Mutations in a minibinder against a PCRF domain-containing protein

The target was a PCRF domain-containing protein from Planctomycetota.

Target sequence: MTATPVLDRQFLAMRAKLLELAADFDRLERSGELAAADPRLTQLEEAVATLRESGSQRAEKIQHVFSRDYDPQWRSQMNL

Starting minibinder sequence: MNPKVKEVVKTYNEIILETQIKVARKKGFTEEEQISSILQEAAALFIEQVPDASKEEVLEVIKDVEKKVKKILKQ

Computed backbone of the complex, before any changes:
Amino acid sequence: MTATPVLDRQFLAMRAKLLELAADFDRLERSGELAAADPRLTQLEEAVATLRESGSQRAEKIQHVFSRDYDPQWRSQMNL
Amino acid sequence: MNPKVKEVVKTYNEIILETQIKVARKKGFTEEEQISSILQEAAALFIEQVPDASKEEVLEVIKDVEKKVKKILKQ
């Protein structure tokens, strides 16, 4: 009796996403860009670290890593 | 439509939106504020990925995301 219906459905897709992400990091490494002082690299590292945590809030925490503060005047600030 | 525009919209719709709604709800925002904050993020992300986008292209992305957010919030 299998007790892992979500894993059964998602394993190959999750594996593919991890391989694609790893290849992206390898490309950054080969280009030398992982040594850059760019805050987006810090954000990516924090997001990866969050995936290793336990609990059911990984996606929410990763969204917080990339989120900006709400500005009620954002439309006018962006000329929209 | 610019191919980068289509890709950004597609990415935003498939994975990010449901999580953004959860985050907005936890901030104690009114429903109107929840919608507006999600649209701010969508616009900012799109402009960042497509810096040459016209105002009309940005407004269309916002309209598409707003429609989907409202549909989800009705559930």

Every structure and outcome here reflects how a prediction model saw the interface, and none was measured in a lab.

The first mutant, A43L, enlarged an alanine in the binder's third helix that rested against the target's Trp74. It ranked far lower than the starting design. The model could no longer place the binder with confidence, which suggested that there was too little room beside the tryptophan for a leucine.

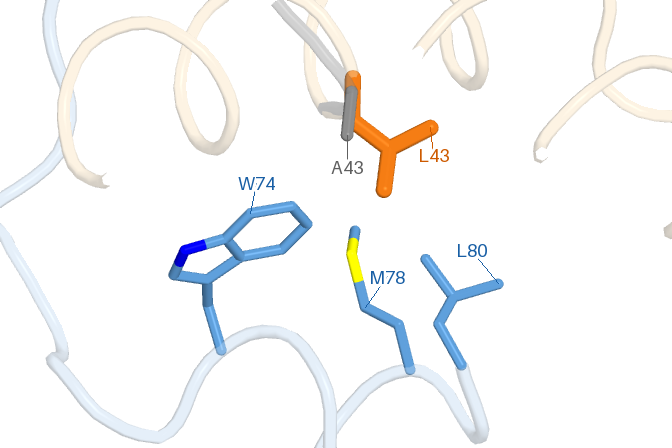
A43L near the target's Trp74, Met78 and Leu80, with the old side chain in gray, the new one in orange and target residues in blue. Here and below, any dashes link polar atoms that lie close in one sampled model; only those that persist from model to model count as bonds in the text.

L39R and E41V came together in helix 3. Leu39 had leaned on the target's Trp74, while Glu41 had touched the target's Ser67 and held Arg68 through a salt bridge and a backbone hydrogen bond. The pair was predicted to impair binding severely. No reliable pose emerged. Valine cannot make the glutamate's polar bonds, and arginine brought charge to a hydrophobic contact, so either could have been responsible.

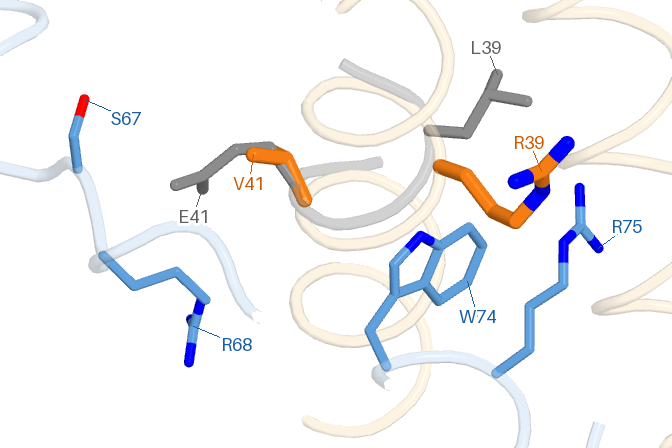
L39R and E41V laid onto the earlier design's pose, with the target's Ser67, Arg68, Trp74 and Arg75.

S36L replaced a helix 3 serine that hydrogen-bonded to the target's Tyr70 and Trp74. This mutant was a poorer predicted binder than the starting design, and its position on the target was uncertain. The site probably suited a compact polar group better than a bulky side chain unable to form hydrogen bonds.

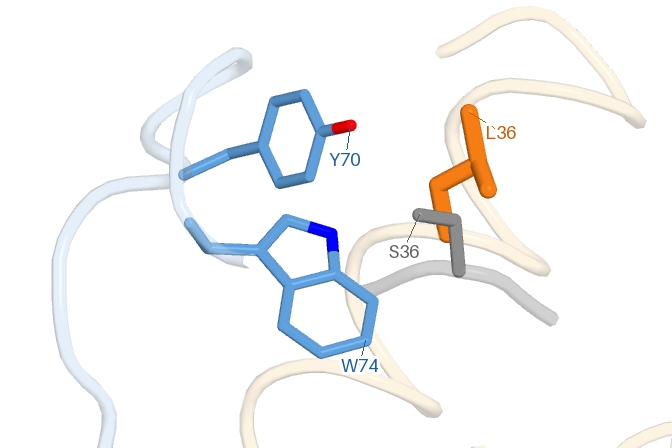
S36L beside the target's Tyr70 and Trp74.

The next mutant combined T19L in helix 2 with L39A in helix 3. Thr19 had lain against the target's Ala59, Glu60 and Gln63, and Leu39 against its Trp74. Together the mutations were expected to enhance affinity greatly, and this became the best design so far. Both new side chains kept the same partners. Elsewhere, the binder's Glu41 gained a hydrogen bond to the target's Gln63 and the binder's Glu66 a salt bridge to Arg75, while Val23 lost touch with the target's His64. Leucine may have covered the target helix better, or alanine may have let Trp74 settle closer, but their contributions could not be separated.

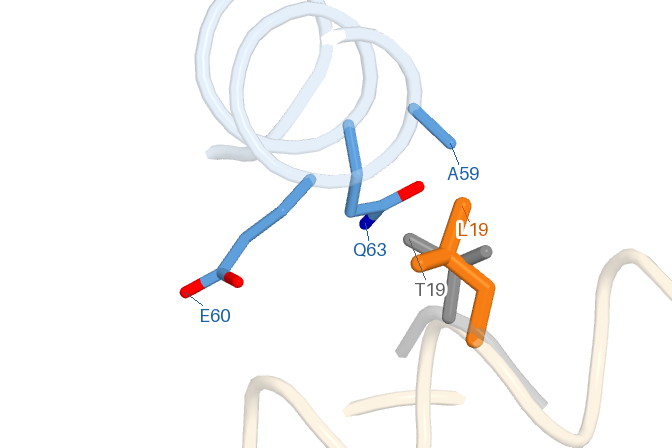
T19L against the target's Ala59, Glu60 and Gln63.

On that background, Q20M changed a helix 2 glutamine that touched the target's Gln63. Alongside it, Q40H changed a helix 3 glutamine that lay against the target's Tyr70 and Trp74 and hydrogen-bonded to the backbone of Asp69 and Asp71. Predicted binding was essentially unchanged, and neither mutation was kept. Met20 only grazed Gln63. His40 lost the backbone bonds but contacted the target's Arg68, Tyr70, Asp71 and Trp74, so ring packing may have made up the difference.

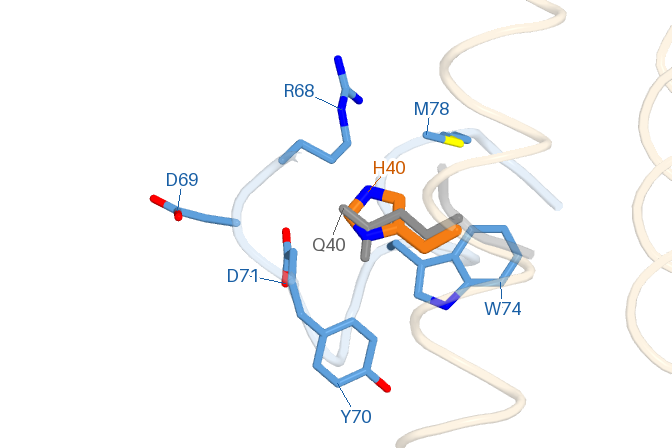
Q40H among the target's Arg68, Asp69, Tyr70, Asp71 and Trp74.

S36M and E41H altered two polar residues of helix 3. Ser36 had hydrogen-bonded to the target's Tyr70 and Trp74, and Glu41 had bonded to the target's Gln63 while touching Ser67. By the model, this mutant was much less likely to bind than the best design so far. It gave no dependable complex to inspect. Losing the serine hydroxyl and losing the glutamate's charge were both plausible causes.

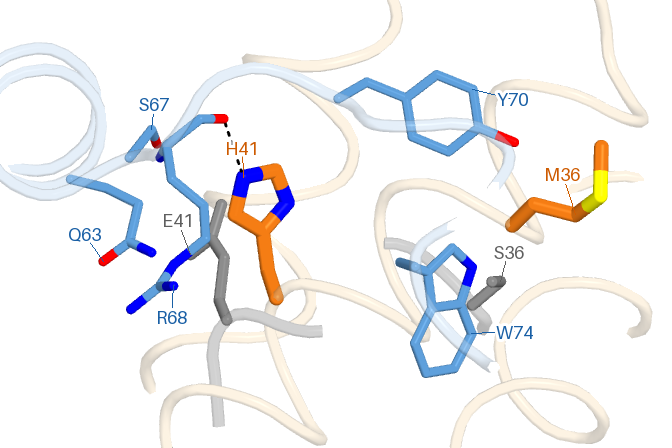
S36M and E41H with the target's Gln63, Ser67, Arg68, Tyr70 and Trp74.

Q40W put a tryptophan in place of the binder glutamine that reached the backbone of the target's Asp69 and Asp71 and met Tyr70 and Trp74. The mutant ranked lower. Trp40 lay along the target's Arg68, Asp69, Tyr70 and Trp74 without the backbone hydrogen bonds, and the binder's Ala43 came away from Trp74. Since the histidine mutant had lost the same bonds at no net cost, the indole's greater bulk seemed the likelier problem.

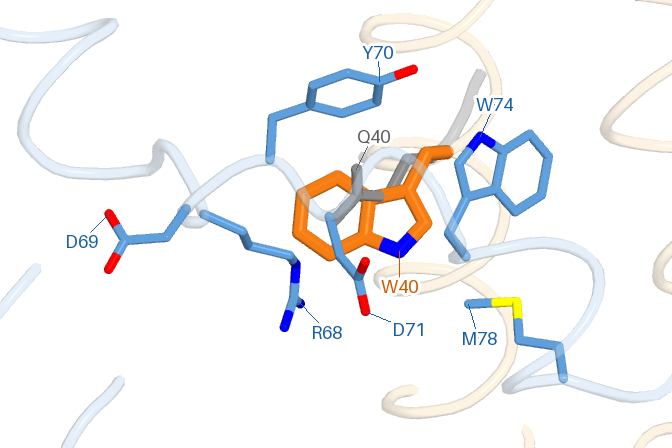
Q40W with the target's loop from Arg68 to Asp71, along with Trp74 and Met78.

K26M in helix 2 was paired with E41R in helix 3. Lys26 had formed a salt bridge with the target's Glu60, and Glu41 had engaged the target's Gln63 and Ser67. A large reduction in affinity was expected. The model found no convincing arrangement of the two proteins. Methionine could not keep the salt bridge, and an arginine at position 41 may have been repelled by the target's nearby Arg68.

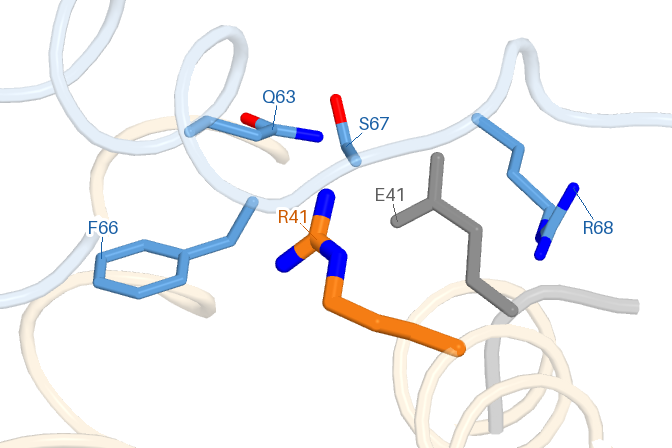
E41R near the target's Gln63, Phe66, Ser67 and Arg68.

A43I and Q49I introduced two isoleucines into helix 3, where Ala43 had touched the target's Trp74 and Gln49 had hydrogen-bonded to the target's Arg40. The result was a poorer predicted binder. Ile43 met the target's Met78 instead, Ile49 had no lasting partner, and the binder's Glu41 let go of the target's Gln63 and Ser67. Crowding at position 43 would agree with the leucine result, although the missing bond to Arg40 may also have mattered.

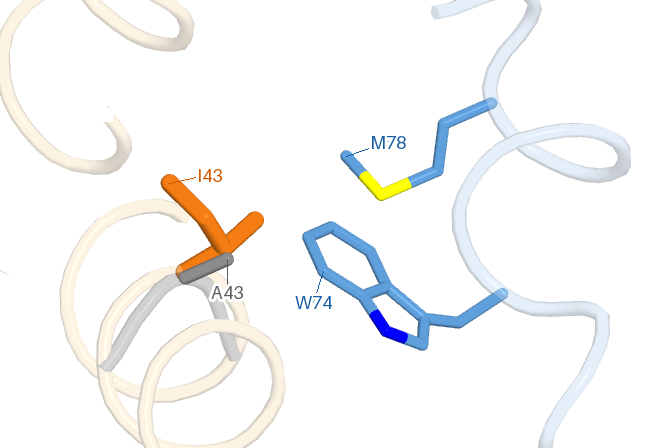
A43I beside the target's Trp74 and Met78.

In the same helix, E41W replaced the glutamate that contacted the target's Gln63 and Ser67, and I47W replaced an isoleucine that just brushed the target's Met78. This mutant ranked far below the best design so far. Its pose was too uncertain for contacts to be read. Two large rings may have been hard to accommodate, and the acidic group at position 41 was again gone.

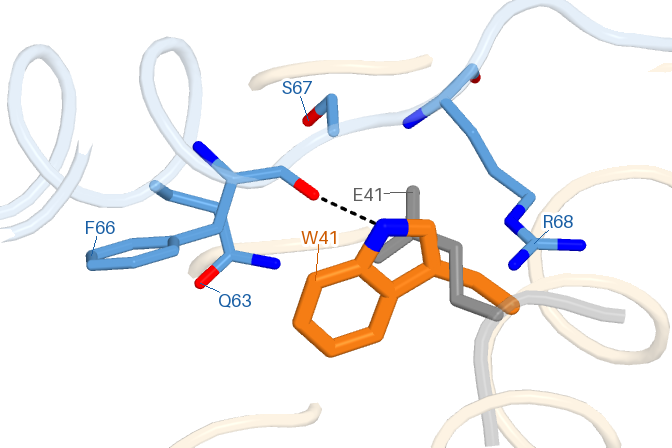
E41W with the target's Gln63, Phe66, Ser67 and Arg68.

V23M lengthened a helix 2 side chain that sat against the target's Glu60 and Gln63. It was predicted to improve binding, and it joined T19L and L39A in the best design so far. Met23 kept both partners and also reached the target's His64, probably because its flexible chain could extend farther along the helix surface. Meanwhile the binder's Ala43 shifted from the target's Trp74 to Met78, and Glu41 ceased to touch the target's Ser67.

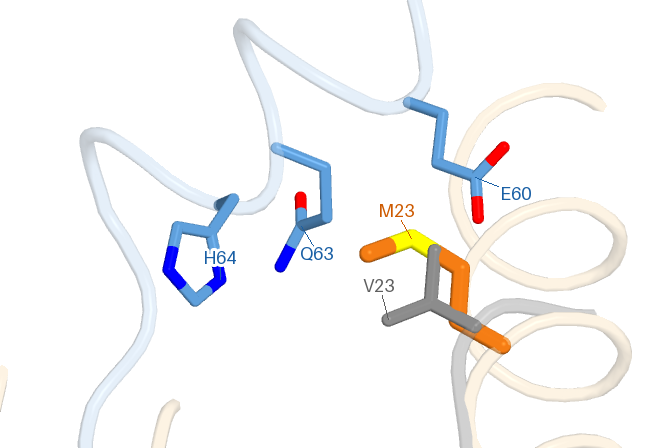
V23M against the target's Glu60, Gln63 and His64.

E41M and E48A then neutralized two glutamates in helix 3. Glu41 had hydrogen-bonded to the target's Gln63, and Glu48 had rested on the target's Arg40 and formed a salt bridge with Arg68. The model judged this mutant much less likely to bind. Met41 touched the target's Ser67 instead, and Ala48 scarcely reached Arg40. The binder's Ala43 regained the target's Trp74, but that apparently could not replace the polar bonds and the negative charge facing the arginines.

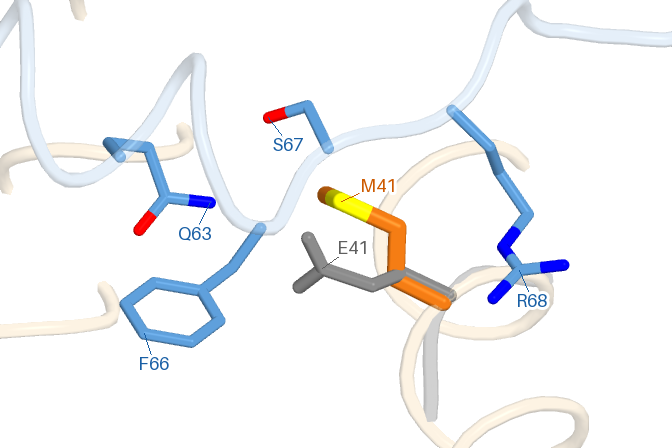
E41M near the target's Gln63, Phe66, Ser67 and Arg68.

L45V shortened a helix 3 leucine that made only glancing contact with the target's Arg68. The mutation was expected to reduce affinity. Val45 had the same marginal contact, while the binder's Glu48 no longer lay against the target's Arg40. The direct contacts explained little, though valine's lower preference for helices may have unsettled this stretch.

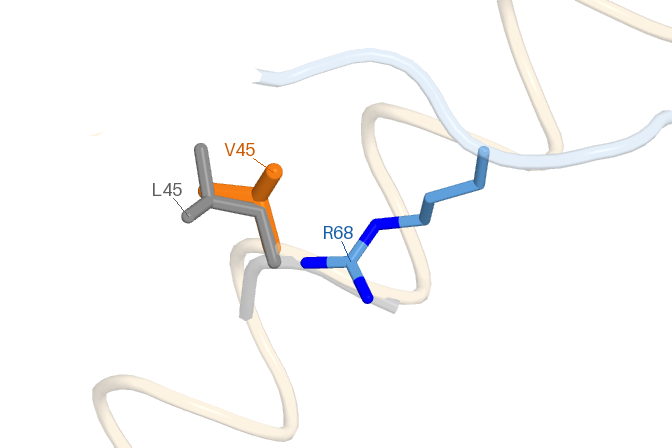
L45V beside the target's Arg68.

Q20H in helix 2 came with S37A in helix 3. Gln20 had contacted the target's Gln63, and Ser37 its Tyr70. The mutant was a far poorer predicted binder. Yet both contacts survived, and His20 even added a hydrogen bond to Gln63. The binder's Glu41 switched from Gln63 to the target's Arg68, Ala43 moved from the target's Met78 to Trp74, and Glu48 left the target's Arg40. Histidine may have displaced Glu41, but the local contacts did not account for so large a drop.

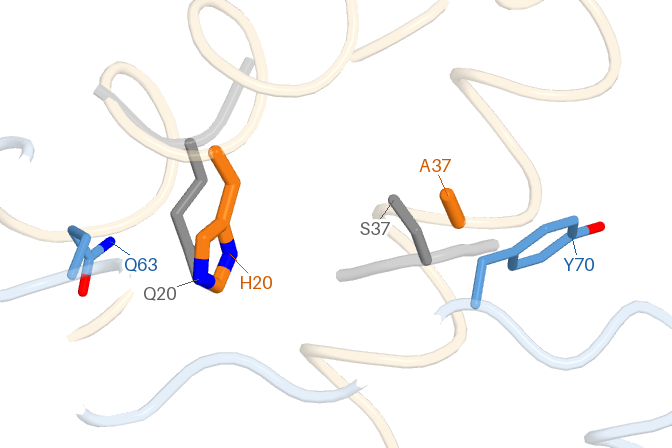
Q20H and S37A with the target's Gln63 and Tyr70.

S36D changed the helix 3 serine bonded to the target's Tyr70 and Trp74, and D64A changed a helix 4 aspartate with no consistent target contact. The mutant ranked about level with the best design so far and was not carried forward. Asp36 still hydrogen-bonded to both aromatic residues, losing the backbone bond to Trp74 but adding a salt bridge to the target's Arg75. The binder's Glu33 and Ala43 also picked up contacts with Tyr70 and Trp74, respectively. A small polar side chain seemed able to stand in for serine.

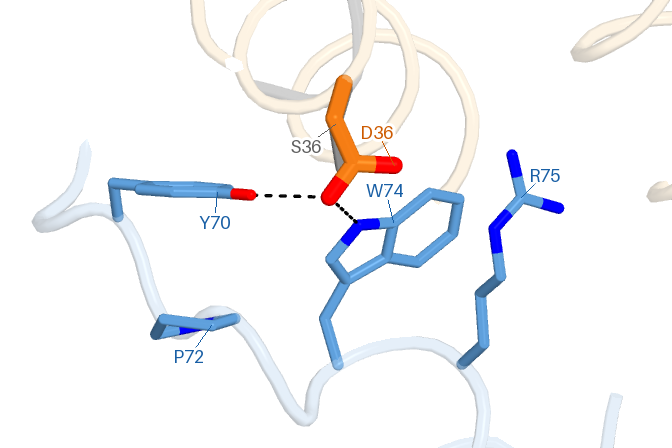
S36D among the target's Tyr70, Pro72, Trp74 and Arg75.

S36D appeared again with V5A, a helix 1 mutation. Val5 had no stable contact with the target, whereas Ser36 held the target's Tyr70 and Trp74. Expected affinity stayed about the same, and these mutations were also left behind. This time Asp36 preserved all the serine's hydrogen bonds and again paired with the target's Arg75. The binder's Glu48 lost its salt bridge to Arg68, and Ala43 traded the target's Met78 for Trp74. In neither aspartate mutant did the new charge pair bring a net gain.

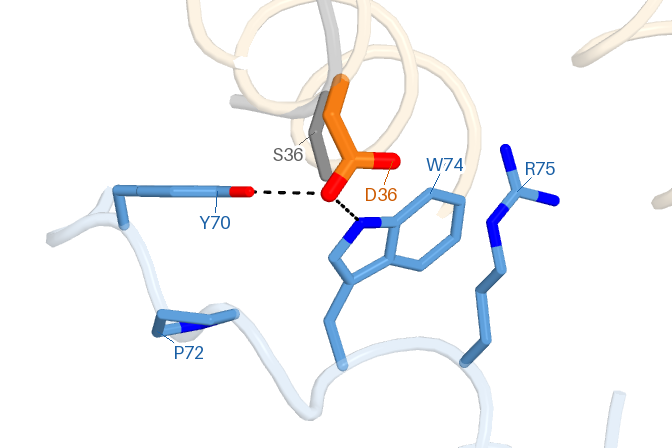
S36D with the target's Tyr70, Pro72, Trp74 and Arg75 around it.

K55L replaced a helix 4 lysine that lay against Leu80, the last residue of the target sequence. It was predicted to impair binding greatly. Leu55 only skimmed the target's Asn79 and Leu80, and helix 3 rearranged its contacts: Glu41 moved from the target's Gln63 to Ser67 and the Arg68 backbone, Ala43 returned to the target's Trp74, and Glu48 parted from the target's Arg40. Lysine's reach, or perhaps its charge near the chain terminus, may have helped seat the binder.

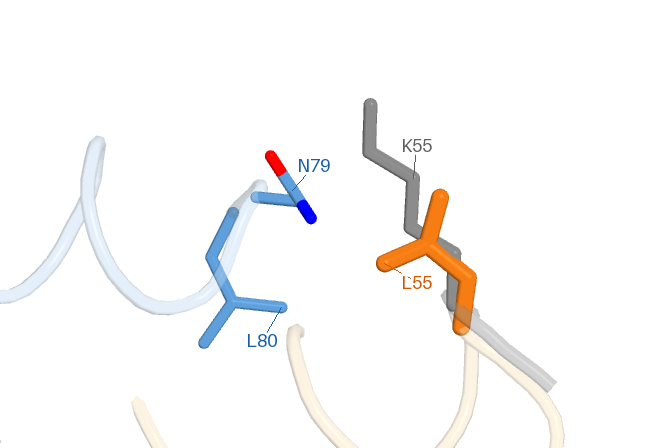
K55L near the target's Asn79 and Leu80, with the old binder laid onto the new pose.

E66F put an aromatic ring where a helix 4 glutamate had formed a salt bridge with the target's Arg75. The mutant ranked far lower. Phe66 found no steady partner, and the binder's Glu41, Ala43 and Glu48 shifted just as they had with K55L. The charge pair probably helped fix the binder's orientation, a job phenylalanine could not take over.

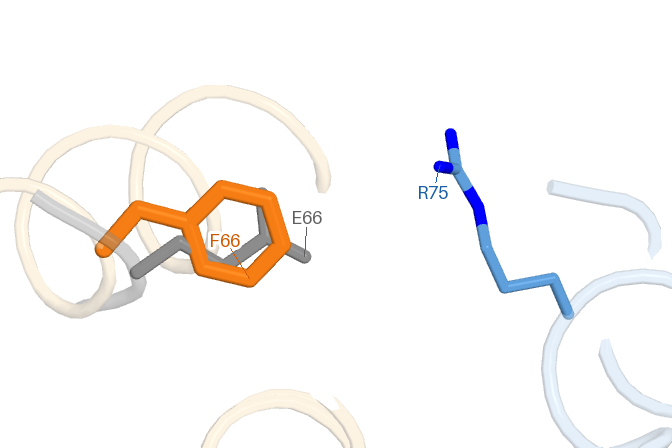
E66F near the target's Arg75.

M23F exchanged the helix 2 methionine that spanned the target's Glu60, Gln63 and His64 for phenylalanine. By the model, this made the design less likely to bind. Phe23 touched only Gln63, and the binder's Glu48 lost its salt bridge with the target's Arg68. Taken with valine, this suggested that the site needed both length and flexibility, which a rigid ring could not supply together.

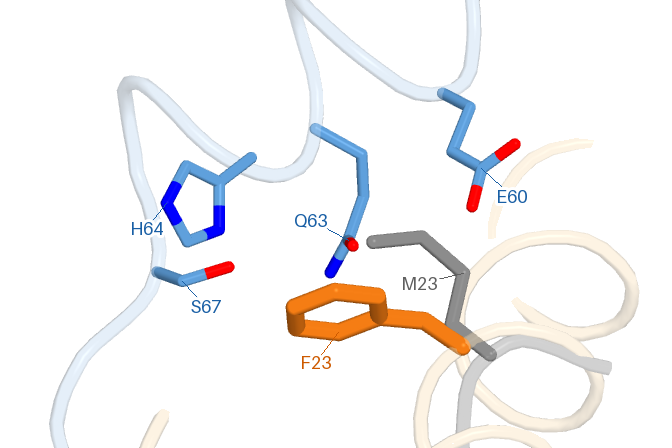
M23F with the target's Glu60, Gln63, His64 and Ser67.

The best design overall carried T19L, V23M and L39A. It ranked far higher than the starting design, and its interface was predicted with confidence.

Final sequence: MNPKVKEVVKTYNEIILELQIKMARKKGFTEEEQISSIAQEAAALFIEQVPDASKEEVLEVIKDVEKKVKKILKQ

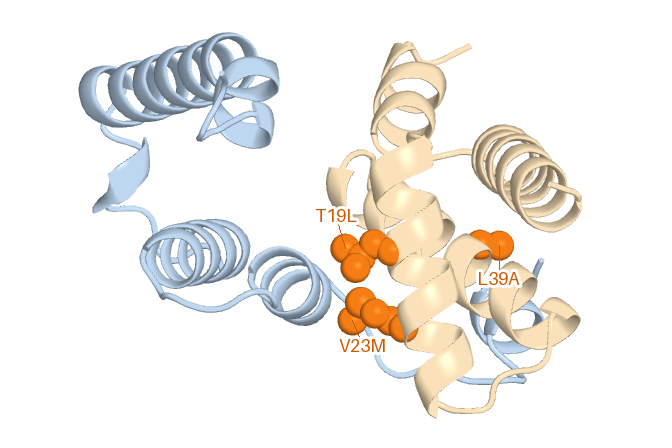
The final complex, with the target in pale blue, the binder in pale orange and the side chains of T19L, V23M and L39A as orange spheres.

Against the target helix bearing Ala59, Glu60, Gln63 and His64, the predictions favored nonaromatic, hydrophobic side chains on binder helix 2. Methionine at 23 did better than valine or phenylalanine, and leucine at 19 was favored jointly with alanine at 39, which faced the target's Trp74. The binder's Gln20 and Lys26 completed this patch, the lysine pairing with Glu60.

Around the target's Tyr70, Trp74 and Met78, the predictions favored restraint in size. Binder position 36 suited a small hydrogen-bonding residue, serine or aspartate, and position 43 suited alanine. Position 40 took glutamine, with histidine apparently tolerated. Every mutant with a bulky hydrophobic residue at one of these three positions ranked lower.

The predictions also favored keeping the binder's charged and polar residues: Glu41 by the target's Gln63, Glu48 and Gln49 toward the target's Arg68 and Arg40, Glu66 opposite the target's Arg75, and Lys55 against the target's Leu80. The evidence was cleanest for Lys55 and Glu66, which were each mutated alone. Every mutant lacking Glu41 ranked far lower, though each carried a second mutation. The changes to avoid, in the model's view, were trading these residues for hydrophobic ones, shortening the binder's Leu45 to valine, and crowding the target's Trp74.